# Designing a nanobody against polyhydroxyalkanoic acid synthase

The target is polyhydroxyalkanoic acid synthase from Alphaproteobacteria, possibly a single domain of it.

Target sequence: MPKPLTLSIPHSLGRAEAKRRLVDGMGEARARLSTVAASVDDSWTDDRLNFRVVALAQTIAGHIDVLDDSVEMEVQLPWALALLADKIKNKVSRQGTLMLEKK

Starting nanobody, numbered sequentially along the chain: EVQLVESGGGLVQPGGSLRLSCAASGGFLFRYVTGWFRQAPGKEREFVAAIMAAAGLMAYADSVKGRFTISADNSKNTAYLQMNSLKPEDTAVYYCAKLGSSSAADWGQGTLVTVSS

The predicted pose of the binder on its target:
């Protein structure tokens, strides 16, 4: 089993605003994914978003924790996607940073 | 099941270029991760490049980075490997593959690339 992909995105928004932005951003992401994914499931437990996406003949599962000064992500990448892990991490990090900018 | 046919291999001098093709049938290239692998005589099959066409993401082995480019044409259901600045160390049978989640992959038959010094 490949190691999970982990990512930390700092912010200065505070937990409540960061969570609101994440909820809005995941809504947009879900809409885009629904055109190419077989299924998209997500649920909140406190300040943790759990997700499971079936796409590309793969199951992608993980969670996102919203903290006061950062958003912490862990994703279990199947073997085929692990070959692209650095590229996936960079793309998610860039989009997450833009989403969590204070403006 | 996806069937993959590689083409474009051959004999080329060092510094030369080749473009390999991987035509897919029985499945759509944008629905999976496509990889190129190679196997030199007496060596294990090694990763060369991969593309997730649906997301426009590509990755390369360090030994080919900057010289090889993987791409896909969804209208032709075909992946490509452009190989520039070829070296004798690039001599191998090149395989394309649909990559599975657990390690199983659908492999093509391979195409031989020989770089003769």
């Amino acid at each position: 089993m490949p190691k999970p992909l982990t990512l930390s995105i700092p912010h200065s928004l505070g937990r409540a605003e960061a969570k609101r932005r994440l909820v809005d951003g995941m809504g947009e992401a879900r809409a885009r994914l629904s055109t190419v994914a077989a299924s998209v499931d997500d649920s909140w437990t406190d300040d943790r978003l759990n997700f499971r996406v079936v796409a590309l003949a793969q199951t992608i599962a993980g969670h996102i924790d919203v903290l006061d000064d950062s958003v912490e992500m862990e994703v279990q990448l199947p073997w085929a996607l692990a070959l692209l892990a650095d590229k996936i991490k960079n793309k998610v990090s860039r989009q997450g940073t833009l989403m969590l900018e204070k403006k | 099941e996806v069937q993959l046919v590689e083409s474009g291999g051959g004999l080329v001098q060092p510094g030369g270029s080749l473009r390999l093709s991987c035509a897919a049938s029985g499945g759509f290239l944008f629905r999976y991760v496509t990889g190129w692998f190679r196997q030199a005589p007496g060596k294990e099959r090694e990763f060369v490049a991969a593309i997730m066409a649906a997301a426009g993401l590509m990755a390369y082995a360090d030994s080919v980075k900057g010289r090889f480019t993987i791409s896909a044409d969804n209208s032709k259901n075909t992946a490509y490997l452009q190989m520039n600045s070829l070296k004798p160390e690039d001599t191998a049978v090149y395989y394309c593959a649909k990559l599975g989640s657990s390690s199983a992959a659908d492999w093509g038959q391979g195409t031989l690339v020989t770089v003769s010094s």

Nothing here is measured in a lab: every structure and every effect on binding is a computed prediction.

## CDR1 and the CDR2 strand

Problem: What does the CDR1 substitution V33->I do to the starting nanobody?

Solution: It is predicted to boost binding. Valine rests against target L84, while isoleucine, one carbon larger, also reaches target Q58, A80 and L81. The extra carbon probably fills space beside this largely hydrophobic stretch of helix. The I33 design becomes the parent, the best design so far, on which new substitutions are made.

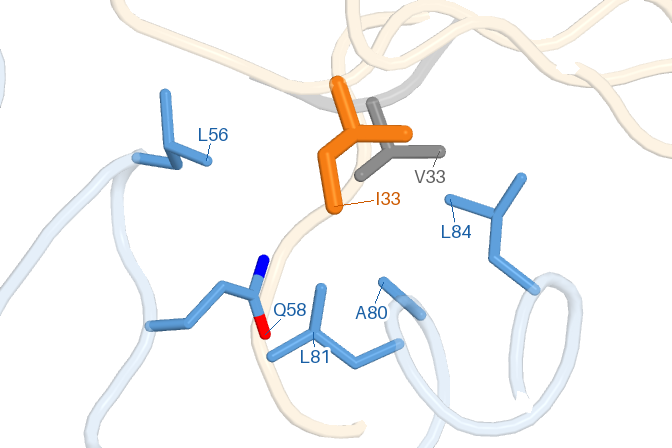
V33->I, with the old side chain in gray, the new one in orange, and target L56, Q58, A80, L81 and L84 in blue. Throughout, dashed lines are the polar contacts of just the one model drawn; the discussion ignores those that don't recur across predictions.

Problem: How does the parent respond to I33->S in CDR1, M58->N in CDR2 and L99->G in CDR3?

Solution: Predicted binding diminishes sharply. In the parent, I33 meets the target helix, M58 grazes target L84 and K87, and L99 lies against target W79 and A80. The variant cannot be placed reliably, so its contacts are unknown. Lost hydrophobic packing is a likely cause, though no single substitution can be blamed. The parent stays.

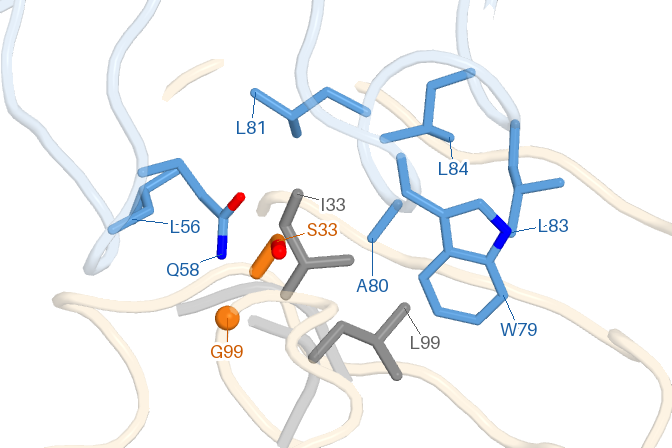
I33->S and L99->G among target residues including Q58, W79, A80 and L84.

Problem: What follows from A59->V in CDR2?

Solution: This substitution is predicted to diminish binding and is not kept. Alanine sits against target L84, and valine touches both L83 and L84. An added contact is therefore no guarantee of a gain: the branched side chain may hold the target helix away from its preferred position.

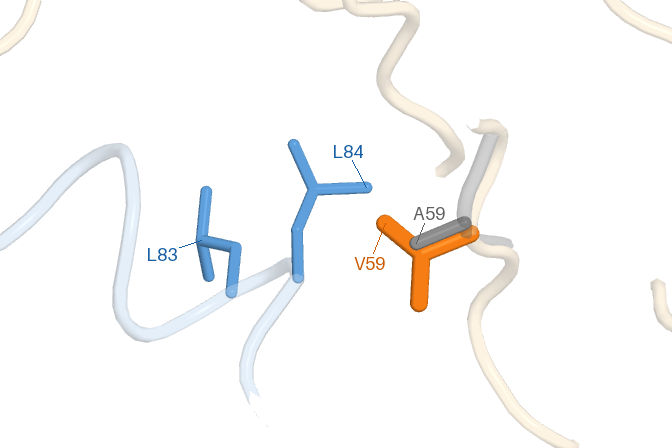
A59->V beside target L83 and L84.

Problem: And what of A59->L at the same position?

Solution: Leucine is predicted to diminish binding greatly, so A59 remains. Whereas alanine fits against target L84, the leucine variant has no dependable bound structure. Together with the valine result, this suggests a gap with room for little more than a methyl group.

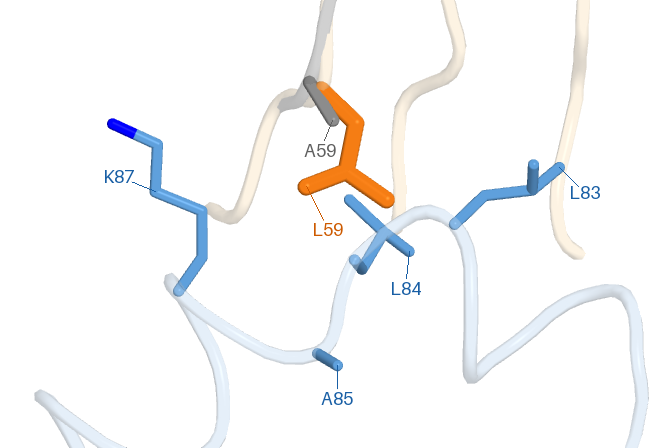
A59->L laid onto the parent's pose, with target L83, L84, A85 and K87.

Problem: How does the CDR1 substitution I33->W fare?

Solution: Modelled binding is severely diminished, and the parent keeps I33. Isoleucine nestles among target Q58, A80, L81 and L84, but with tryptophan the nanobody's placement becomes uncertain. Both side chains are hydrophobic, so the likely difficulty is the size and rigidity of the indole ring.

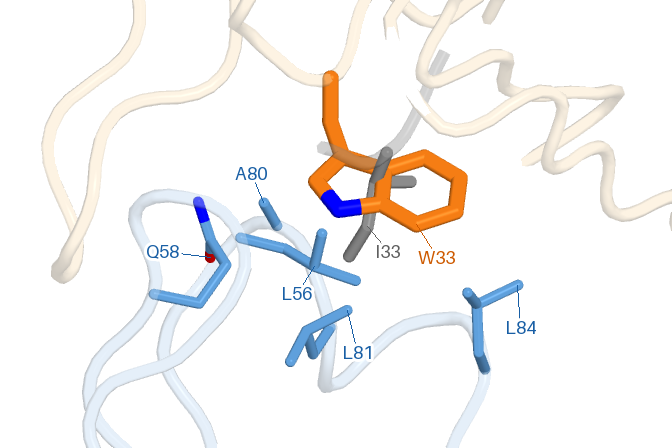
I33->W with target L56, Q58, A80, L81 and L84.

## The base of CDR3 and the neighboring loops

Problem: What is the effect of L99->V, near the start of CDR3?

Solution: It is predicted to diminish binding by a wide margin and is dropped. Leucine lies against target W79 and A80 while its backbone forms a hydrogen bond with target Q58. No trustworthy complex emerges for valine, which is shorter, branches closer to the backbone and may fail to reach the tryptophan.

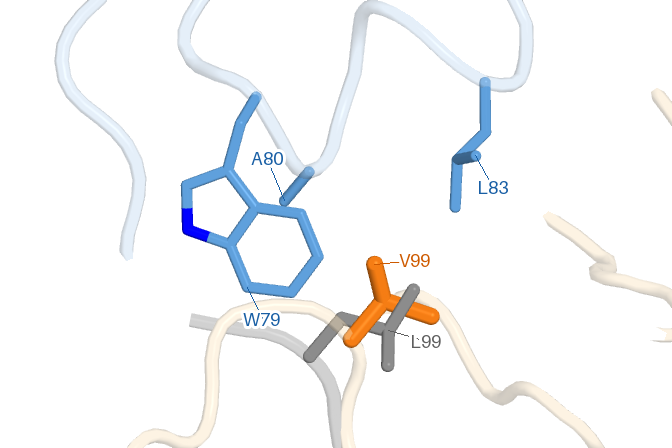
L99->V near target W79, A80 and L83.

Problem: What happens when R31->S and I33->V in CDR1 accompany M58->T in CDR2?

Solution: The combination is predicted to diminish binding, so the parent stands. Binder R31 brushes target T35, L56 and A57, whereas serine brushes only L56. Valine at 33 keeps target A80 and L84 but gives up Q58 and L81. Binder T58 replaces methionine's faint contacts with a backbone hydrogen bond to target K87.

Elsewhere, binder A50 gains contact with target L83, and binder L57 with target L84. Binder M52 loses target L84, and binder L99 loses its hydrogen bond to target Q58. Undoing the first round's substitution plausibly contributes, but this round does not isolate it.

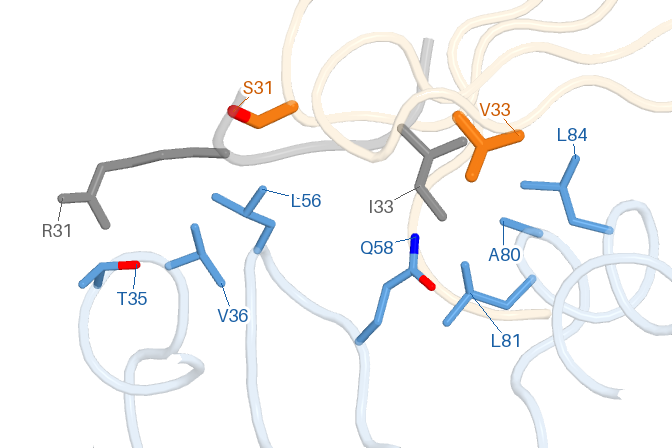
I33->V and R31->S with target residues including T35, L56, Q58, A80 and L84.

Problem: Where does a substitution in each loop lead, with Y32->P in CDR1, A59->P in CDR2 and S102->R in CDR3?

Solution: Binding is expected to diminish steeply, and none of the three is kept. Binder Y32 and S102 only skim target L56 and W79, respectively, while binder A59 rests on target L84. The variant's contacts cannot be assigned. Proline restricts the backbone and removes an amide hydrogen, so either proline might distort the binding surface, though the bulky arginine could also matter.

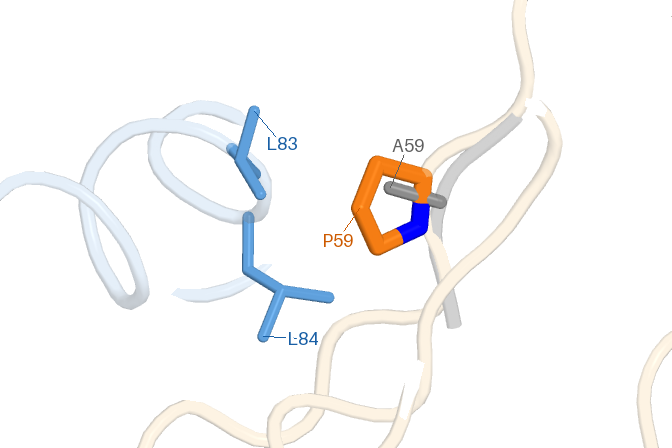
A59->P superimposed on the parent's pose, beside target L83 and L84.

Problem: Does I33->L, an exchange of isomers in CDR1, make a difference?

Solution: Predicted binding is essentially unchanged, and I33 stays. Leucine preserves the contacts with target A80, L81 and L84 and trades Q58 for L56. Given the valine and tryptophan results, this site seems to prefer an aliphatic side chain of this volume, wherever it branches.

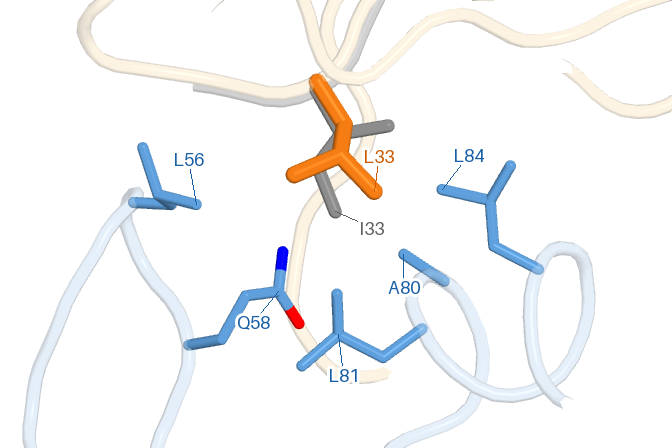
I33->L among target L56, Q58, A80, L81 and L84.

Problem: What does L57->P do in CDR2?

Solution: Proline is predicted to diminish binding heavily, so L57 is retained. Leucine leans on target K87 and I88, where the lysine's carbon chain and the isoleucine offer a nonpolar surface. The variant has no clear binding position. Proline may both remove that packing and disturb the CDR2 backbone.

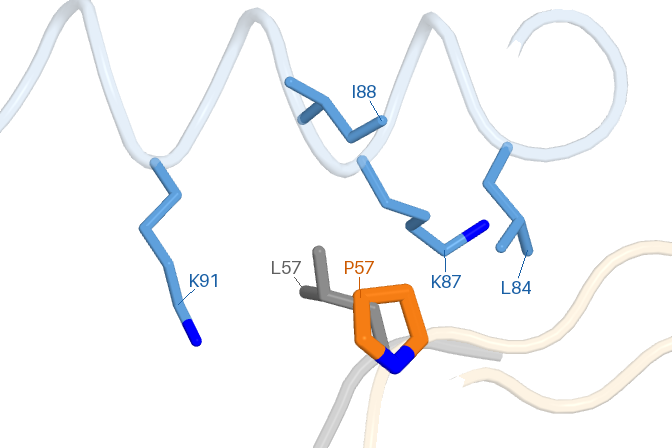
L57->P next to target L84, K87, I88 and K91.

Problem: How does an aromatic ring in CDR2, from A59->W, affect the design?

Solution: Computed binding is greatly diminished, and the parent is unchanged. Alanine tucks against target L84, while the tryptophan variant yields no credible complex. Valine, leucine and tryptophan all do worse than alanine here, which strengthens the inference that space is tight.

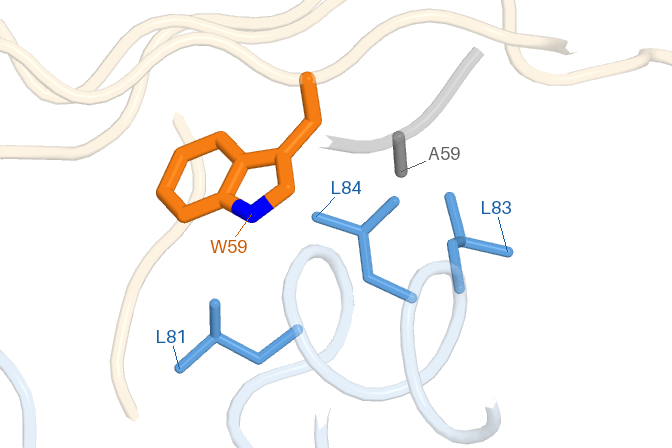
A59->W with target L81, L83 and L84.

Problem: What comes of R31->G in CDR1 together with S102->G and S103->N in CDR3?

Solution: The set is predicted to diminish binding drastically and is discarded. Binder R31 makes only glancing contact with target T35, L56 and A57, as both serines do with target W79. These light contacts do not explain so large an effect, and the variant's placement is unresolved. Two new glycines might make the loops too flexible.

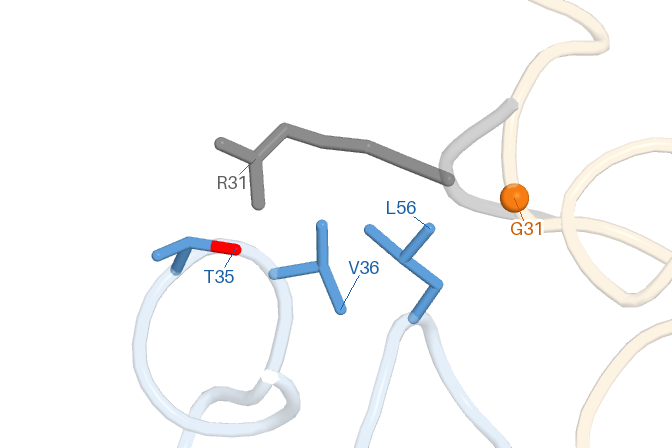
R31->G near target T35, V36 and L56.

## Around position 52 of CDR2

Problem: What is the result of M52->I in CDR2?

Solution: A boost in binding is predicted, and the I52 design becomes the parent. Both side chains contact target L56 and L84, and binder I33 loses its contact with L84, so the contacts alone do not account for the gain. Isoleucine has fewer rotatable bonds than methionine and may cover the same hydrophobic patch while giving up less freedom.

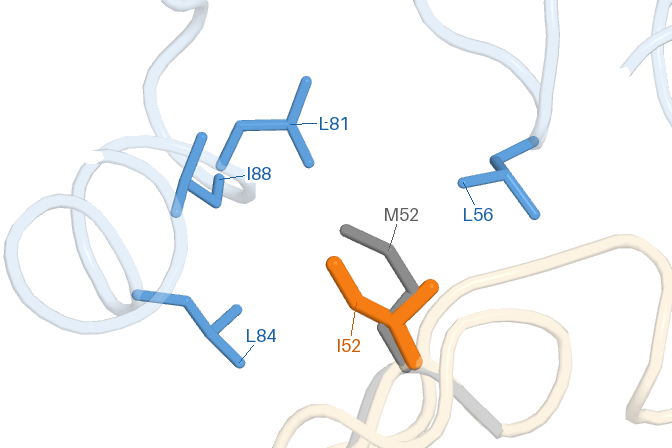
M52->I among target L56, L81, L84 and I88.

Problem: How do I33->A in CDR1 and I52->F and A54->N in CDR2 act together?

Solution: They are predicted to diminish binding strongly, and the parent stays. Binder I33 contacts target L56, Q58, A80 and L81, binder I52 spans target L56 and L84, and binder A54 lightly meets target V36 and L56. The variant gives no reliable structure to compare. Alanine may leave a hollow and phenylalanine may crowd the patch, but neither effect can be separated from that of the asparagine.

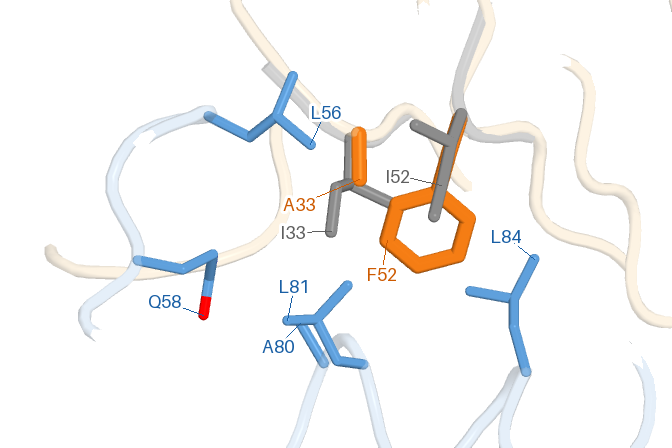
I52->F and I33->A laid onto the parent's pose, with target L56, Q58, A80, L81 and L84.

## Along the CDR3 loop

Problem: What changes with S101->D, S102->G and A104->S in CDR3?

Solution: Modelled binding holds about level, and the substitutions are not carried forward. Binder S101 shares a backbone-to-backbone hydrogen bond with target W79. Aspartate instead pairs its backbone with that of target A57 and hydrogen-bonds to both the backbone and side chain of target T59. Binder positions 102 and 104 lose their slight contact with target W79. The new polar bonds may merely offset what is lost, including bonds to water.

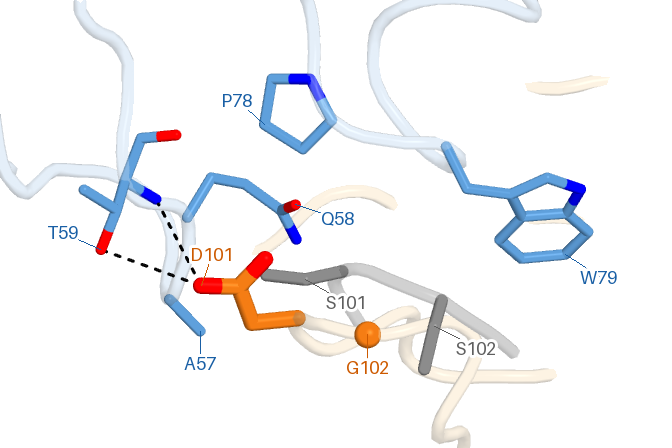
S101->D and S102->G beside target A57, Q58, T59, P78 and W79.

Problem: What about G100->L, S101->P and S103->Y in the same loop?

Solution: Together they are predicted to boost binding, and all three enter the parent. The backbone hydrogen bond from binder position 100 switches from target Q58 to W79. Binder P101 gives up serine's bond to target W79 and only grazes that residue, A57 and Q58. Binder Y103 packs against target W79, which serine hardly reaches. Aromatic packing and a stiffer loop are plausible reasons, but the credit belongs to the set.

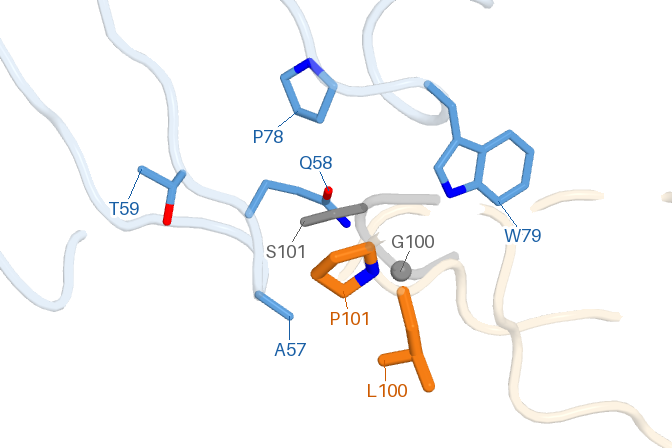
S101->P and G100->L with target A57, Q58, T59, P78 and W79.

Problem: In this reshaped CDR3, what does L99->A do?

Solution: Alanine is predicted to diminish binding sharply, so L99 stays. Leucine still contacts target W79 and A80 and hydrogen-bonds through its backbone to target Q58, whereas the alanine variant cannot be positioned with confidence. Alanine and valine could both make that backbone bond in principle, so their shared outcome points to the reach and shape of leucine's side chain.

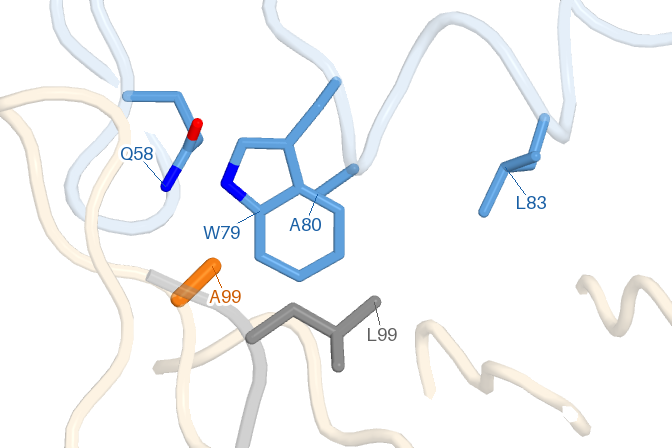
L99->A near target Q58, W79, A80 and L83.

## The interface as a whole

The best design carries V33->I, M52->I, G100->L, S101->P and S103->Y. Together these are predicted to boost binding greatly over the starting nanobody, and the interface is modelled with confidence.

Final sequence: EVQLVESGGGLVQPGGSLRLSCAASGGFLFRYITGWFRQAPGKEREFVAAIIAAAGLMAYADSVKGRFTISADNSKNTAYLQMNSLKPEDTAVYYCAKLLPSYAADWGQGTLVTVSS

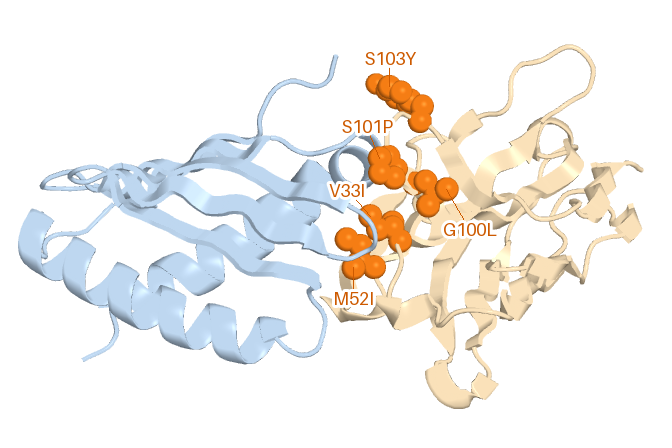
The whole final complex, with the target in pale blue, the binder in pale orange and the side chains that differ from the start as orange spheres.

The predictions favor a closely fitted hydrophobic surface against the target's helical residues from W79 to K91 and the nearby L56 and Q58. On the binder, they favor isoleucine or leucine at 33, isoleucine over methionine at 52, a small alanine at 59, and leucine at both 57 and 99.

Around that core, binder F37 and Y103 set aromatic rings against target W79, although Y103 is tested only alongside L100 and P101. Binder F47 and A50 cover target L83 and L84, respectively. The backbones of binder A55, L99 and L100 form hydrogen bonds with target K91, Q58 and W79, in that order.

The predictions argue against larger side chains at binder position 59, tryptophan at 33, shorter side chains at 99 and proline at 57. Combinations that introduce two glycines or two prolines also fare poorly, and new hydrogen bonds do not by themselves ensure a predicted gain. Above all, the modelled target favors nonpolar side chains sized to the space beside its helix.